Mutating a minibinder against an Endozoicomonas DUF416 protein

The starting design is a helical minibinder of 85 residues that lays its first helix across a mostly helical face of the target, a DUF416 domain-containing protein from Endozoicomonas. Every structure and binding outcome here is computed, not measured.

Target: MNTHKQYALFRDRIDSFTDWKLTAAATAVSERAWPNFALFSELAEYGDSPTVRHCLNMLWDNIAGHQSSKNFERLLEKIDDNTPNPDDFDMFGVQPALDAIVSINCAINCAMTPSHDEAASALTLSLSTIGKFIRYAEVPDLNGTELAQYIEEHDLYKQHMGFLDNMLDILKTQKKQNPDFMKEVRAMAQNDGISQLGISLD

Starting design: MKKRSKLAILRARAEIASDRVFAIIEEMKESNDSSDDISTDEFYERLMEFVEEFEKNFKDVESIDELKEILKKMAKLYEEMEEVV

The two are predicted to dock like this:
């Protein structure tokens, strides 16, 4: 399934989502990807990882109803300042780190101005990150249909699809914006600190 | 400082958005061999012209406004694609 079809499926699936659910979906995939940036930041000695962590914490507070998005333009500026340029690094790890930053950017924008496009883009990007990693790590010479089939049959891809399905289902059925419910979503997204690539800081 | 950081995020957003346009082009490439609709062929040519210009010029863009225009063009092409396909 190519990225256009993935995006269209996510747009359909989130079509009925209210504003806080759109932000929650984008935040959840950003949280899952967080270790990808955190590890890159440590290994490449790049950026201000505590500041990026703070942006994610502010997003969770926002969707729990504890934090307005009134001043979130400041968070966008901090995320901009932590956006690695892939041309500056000779390591694959810059790619999943950049994707995590873009995902957080999508979530912050969604909190400021709710958007189905921003949420669907973050959801689609979370799969693209897996695809790029699988190709790099296992099948760098594969292309086209063979590559797509290899990715879709891979355990990392299947596990992440399971997470997306569960997360989107519980968001869809939840009626009220609720701090306790959002703690549950946050814990699911954190996955004990293990990213969709199997990366953790431990 | 601030301009450089904004360029980096906009470049990343543009590259990610282009993946969807390229995916549609690959689907149309397979369909075009069996298509007898002239408007589809003309639209495919417009997409190929956009892709050539994007790949040639994108790395040299250092203007925030130019990157925003590239993003707008992609969004417009993507919407037109949905109406043709």
């Amino acid at each position: 399934m190519n990225t256009h079809k993935q995006y269209a499926l996510f747009r359909d699936r989130i079509d009925s989502f209210t504003d806080w659910k759109l932000t929650a979906a984008a935040t959840a995939v950003s949280e899952r990807a967080w270790p990808n940036f955190a590890l890159f930041s440590e290994l490449a000695e790049y950026g201000d990882s505590p500041t990026v962590r703070h942006c994610l914490n502010m997003l969770w507070d926002n969707i729990a109803g504890h934090q307005s998005s009134k001043n979130f333009e400041r968070l966008l500026e901090k995320i901009d300042d932590n956006t690695p340029n892939p041309d500056d690094f000779d390591m694959f790890g810059v790619q999943p780190a950049l994707d995590a930053i873009v995902s957080i950017n999508c979530a912050i924008n969604c909190a400021m101005t709710p958007s189905h496009d921003e949420a669907a883009s973050a959801l689609t990007l979370s799969l693209s990150t897996i695809g790029k990693f699988i190709r790099y790590a296992e099948v760098p010479d594969l292309n086209g249909t063979e590559l797509a089939q290899y990715i879709e049959e891979h355990d990392l891809y299947k596990q992440h699809m399971g997470f997306l399905d569960n997360m989107l289902d519980i968001l869809k059925t939840q009626k009220k914006q609720n701090p306790d419910f959002m703690k549950e979503v946050r814990a699911m997204a954190q996955n004990d600190g293990i990213s969709q690539l199997g990366i953790s800081l431990d | 400082m601030k301009k450089r950081s904004k360029l980096a995020i906009l470049r990343a957003r543009a590259e990610i958005a282009s993946d969807r346009v390229f995916a549609i082009i690959e689907e149309m490439k397979e369909s075009n061999d069996s298509s007898d609709d002239i408007s589809t062929d003309e639209f495919y040519e417009r997409l190929m012209e956009f892709v050539e210009e994007f790949e040639k010029n994108f790395k040299d863009v250092e203007s925030i406004d130019e990157l925003k225009e590239i993003l707008k063009k992609m969004a417009k092409l993507y919407e037109e694609m949905e109406e043709v396909v």

Along helix 1, S5 rests on target D80, and I9, A12 and I16 cover a patch formed by target T83, L98, V102, N105 and L125. R13 pairs with target E118, while R20 reaches target T3, Y7 and S121. D19, A23, I24 and E27 meet the target's N-terminal stretch, N2 to K5. From helix 3, Y78 touches target H4 and Y7. Each design below is made from the best one so far, called the parent.

1. A75L enlarges a helix 3 alanine that has no steady contact with the target. Predicted target engagement improves over the starting design. L75 makes no steady contact either, so the interface does not explain the gain; better packing within the binder is one possibility. A75L is carried forward.

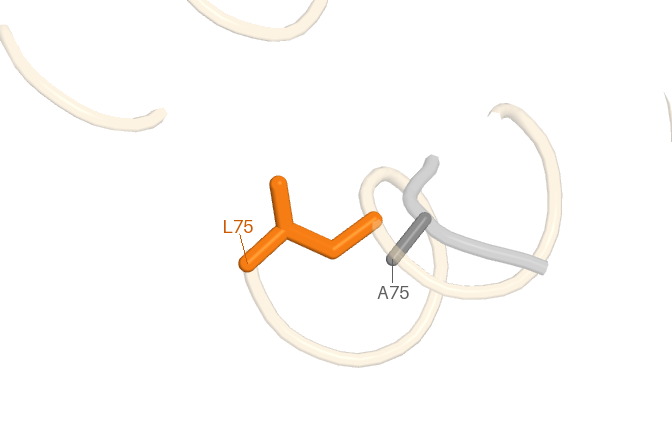
A75L, with the old side chain gray and the new one orange; target residues, blue in close-ups, are too distant to be drawn. The close-ups each come from a single predicted structure, whose polar contacts are dashed; a bond that most other predictions lack is treated as absent in the text.

2. I9L, A23S and I24V change helix 1 together. In the parent, I9 touches target D80, T83, V102 and N105, A23 touches target N2 and H4, and I24 touches target H4. Of the two designs, the variant is the better predicted binder. L9 and V24 keep similar packing, and S23 adds a hydrogen bond to the backbone of target T3. R20 switches its hydrogen bond from target S121 to Y7. A small hydroxyl plausibly suits the target's exposed backbone, but no single mutation can be credited. All three are kept.

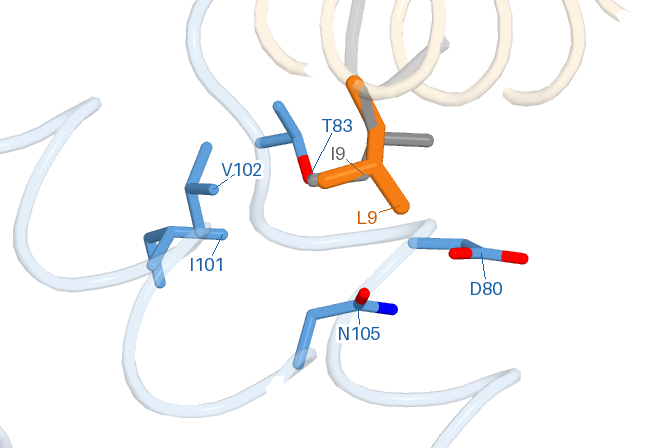
I9L with target D80, T83, I101, V102 and N105.

3. I16K puts lysine in place of an isoleucine that lies against target L125. Predicted affinity falls sharply, and the binder can no longer be placed on the target with confidence. The likely cause is the cost of burying a charge against a nonpolar surface. The parent stays.

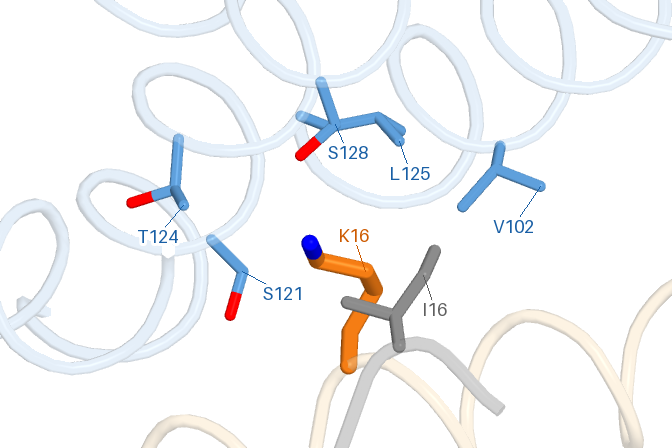
I16K with target V102, S121, T124, L125 and S128.

4. K2H, E27F and E82A come together. K2 grazes target D81, E27 forms a salt bridge with target K5, and E82 brushes target H4 and Y7. Modelled binding is about the same. H2 hydrogen-bonds to target D81, F27 trades the salt bridge for packing against target H4 and K5, and A82 remains peripheral. Gains and losses may cancel. None of these mutations is kept.

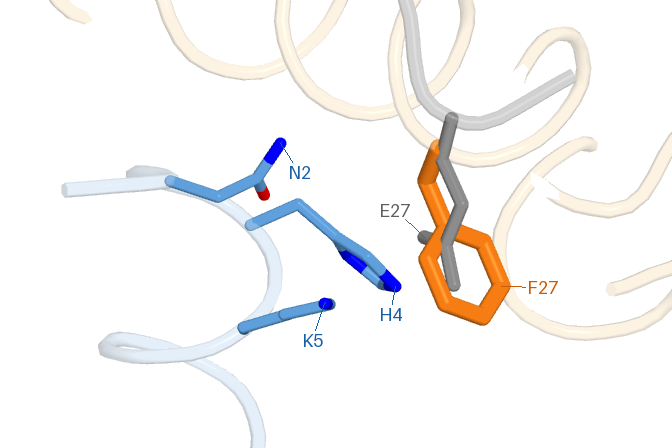
E27F with target N2, H4 and K5.

5. L9A shortens the leucine that sits on target T83, V102 and N105. The mutation renders the binder far less sticky in the prediction. A9 reaches only target T83, which suggests that a methyl group leaves too much of this patch uncovered. L9 stays.

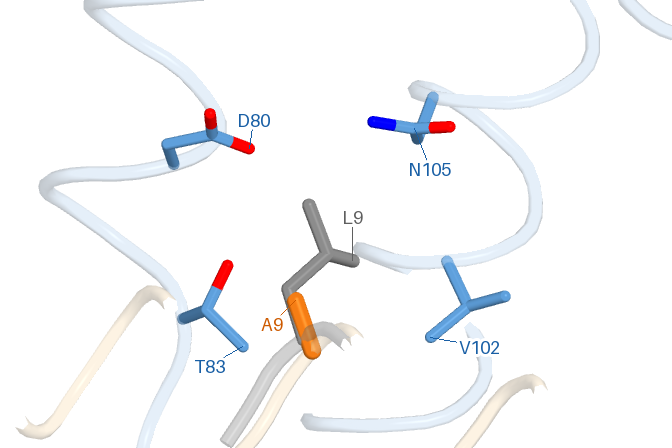
L9A with target D80, T83, V102 and N105.

6. R20I replaces an arginine that lies along target T3 and Y7, hydrogen-bonds to that tyrosine and forms a salt bridge with target D117. What this does is greatly reduce predicted binding. I20 retains only the packing against target Y7, and binder Y78 loses its hydrogen bond to target H4. The site appears to need arginine's reach and charged tip. The parent is unchanged.

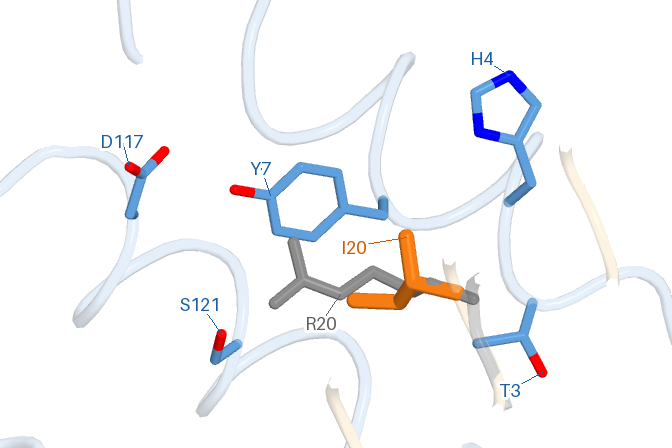
R20I with target T3, H4, Y7, D117 and S121.

7. S23Y puts an aromatic ring where serine touches target N2 and H4 and bonds to the backbone of target T3. Computed engagement is reduced relative to the parent. The pose shifts: Y23 lies against target Y7, A8 and R11 and hydrogen-bonds to target D12, while L9 leaves target V102 and A12 leaves target L98. The ring seems to find room at the expense of packing elsewhere along the helix. S23 stays.

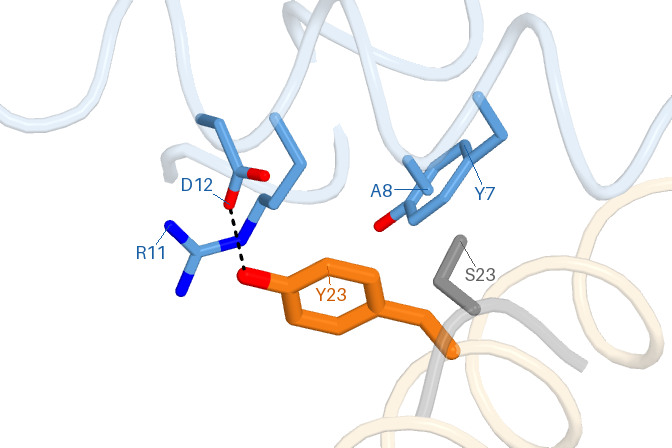
S23Y with target Y7, A8, R11 and D12, the parent laid onto the variant's pose.

8. D36G changes a loop residue and M74A a helix 3 residue, neither in steady contact with the target. Between parent and variant, the prediction favors the variant. The new residues also stay off the target, but M81 now touches target H4, S23 gains a backbone hydrogen bond with target N2, and R20 moves its hydrogen bond from target Y7 back to S121. The effect is probably indirect and cannot be assigned to either mutation. Both are carried forward.

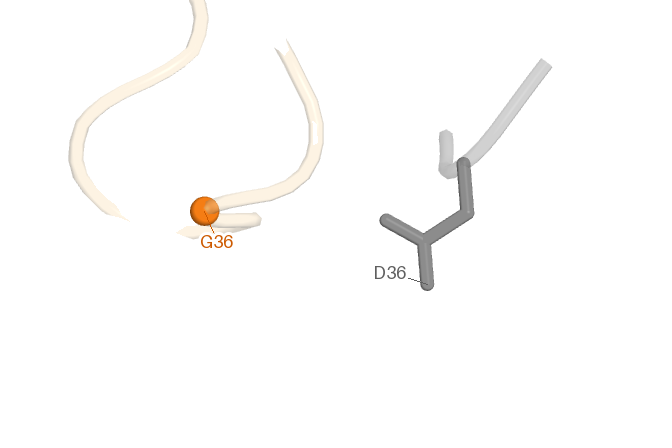
D36G, the parent laid onto the variant's pose, with no target residue near enough to draw.

9. K2H, S5K and D19E all lie in helix 1. K2 grazes target D81, S5 hydrogen-bonds to target Y46 and the backbone of target D81, and D19 has no steady partner in this parent. Predicted affinity stays about level. H2 and E19 make no lasting contact, and binder K5 only skims target T83. New contacts from I16 to target V102 and from S23 to the backbone of target H4 may offset the lost bonds. The parent is retained.

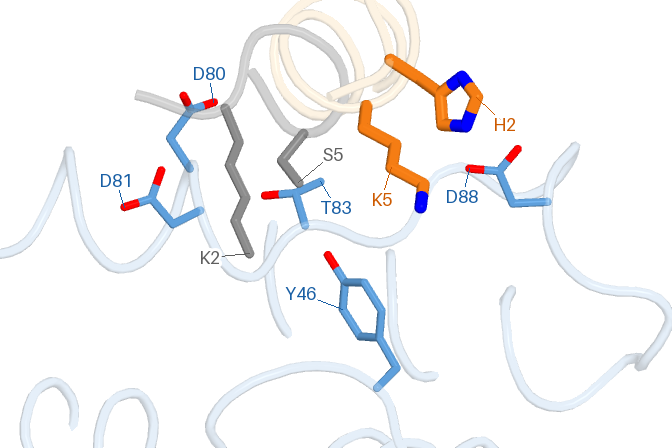
S5K and K2H with target Y46, D80, D81, T83 and D88.

10. E26V and M81K replace a glutamate that brushes target N2 and a methionine that rests on target H4. Predicted binding is much weaker, and no reliable pose emerges. Lysine may disturb the packing near target H4, or valine, a poor helix former, may unsettle helix 1; this design cannot separate the two. Both are dropped.

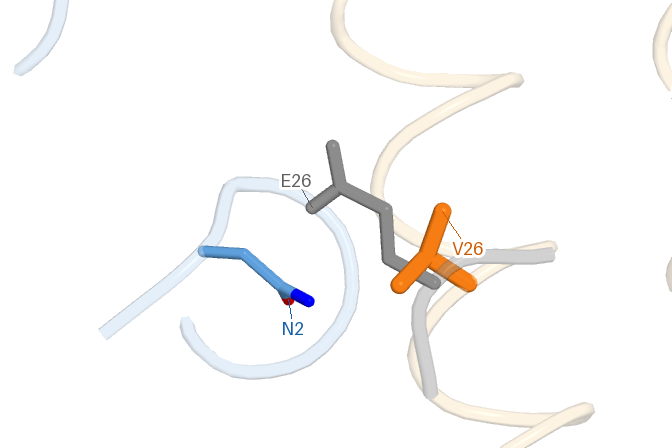
E26V with target N2, the variant laid onto the parent's pose.

11. L9F enlarges the leucine that now contacts target D80, T83, V102 and N105. The binder is predicted to become less sticky. F9 still touches target T83, V102 and N105, so the contacts explain little. The rigid ring may simply fit the patch less well than leucine. L9 stays.

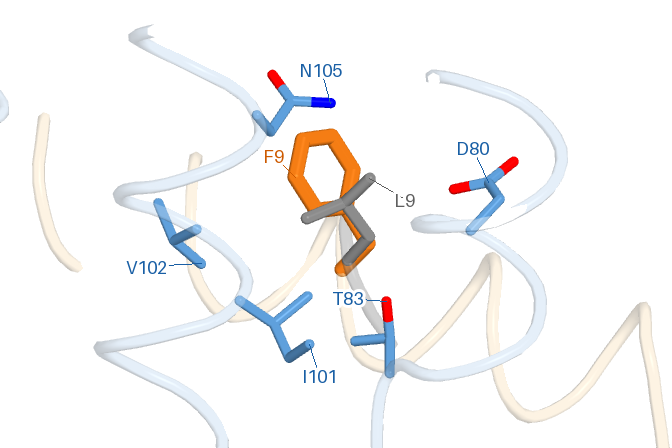
L9F with target D80, T83, I101, V102 and N105.

12. K2H, now alone, changes the lysine at the fringe of target D81. It leaves modelled binding essentially as it was. H2 makes the same glancing contact, which suggests that this position contributes little. The mutation is not kept.

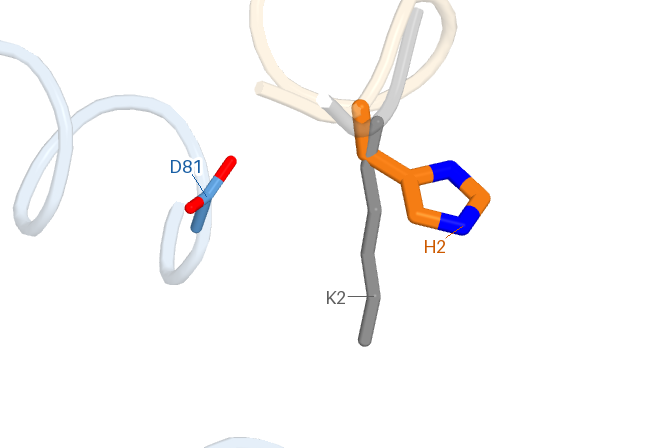
K2H with target D81.

13. S5K, also alone, replaces the serine bonded to target Y46 and the backbone of target D81. Predicted engagement is comparable to the parent's. Binder K5 leans on target D81 without those hydrogen bonds. Either they are worth little, or a positive charge near this acidic stretch makes up for them. S5 stays.

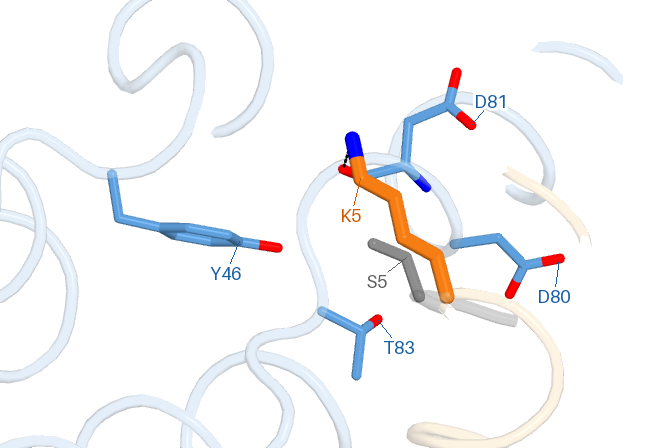
S5K with target Y46, D80, D81 and T83.

14. S23L replaces the serine that sits against target N2, T3 and H4 and has a backbone hydrogen bond with target N2. Of the two, the parent is by far the better predicted binder. L23 touches the same residues but lacks the bond, while R20 loses target T3 and M81 loses target H4. As with tyrosine, bulk here probably crowds the target's N-terminus. The mutation is dropped.

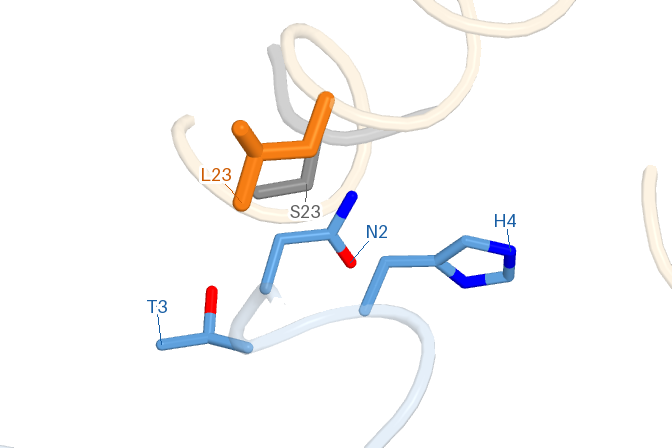
S23L with target N2, T3 and H4.

15. L71E puts a charge on helix 3, in place of a leucine with no steady target contact. Predicted affinity rises. E71 also stays clear of the target; elsewhere, S23 gains a hydrogen bond to the backbone of target H4 and R20 loses contact with target T3. These small shifts do not clearly explain the gain. L71E is kept.

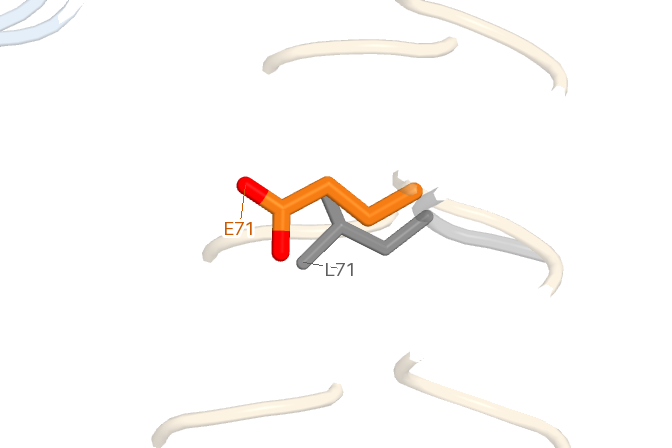
L71E, with no target residue near enough to draw.

Design 15 is the best overall, carrying I9L, A23S, I24V, D36G, L71E, M74A and A75L. It is predicted to bind far better than the starting design, and its interface is modelled with confidence.

Final design: MKKRSKLALLRARAEIASDRVFSVIEEMKESNDSSGDISTDEFYERLMEFVEEFEKNFKDVESIDELKEIEKKALKLYEEMEEVV

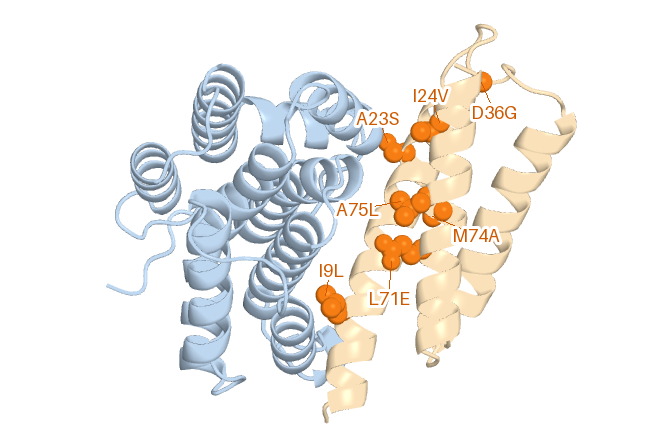
The final complex, with the target pale blue, the binder pale orange and side chains that differ from the start as orange spheres.

Against this target, the predictions favor a helix with nonpolar packing flanked by long, charged side chains. Position 9 does best with a medium aliphatic residue, leucine beating both alanine and phenylalanine on target T83, V102 and N105. Position 16 favors nonpolar isoleucine over lysine against target L125, and position 20 favors arginine reaching target Y7, D117 and S121. Position 23 favors a small residue such as serine beside the target's N-terminal backbone. The contacts of R13 with target N105 and E118, and of Y78 with target H4 and Y7, are present at both start and finish, though neither residue is tested by mutation.

Positions 2 and 5 tolerate the substitutions tried, and changes away from the interface, in helix 3 and possibly the loop, can improve predicted binding. The predictions argue against lysine at 16, bulk at 23, shrinking or enlarging L9, trading R20 for a short hydrophobe, and combining E26V with M81K.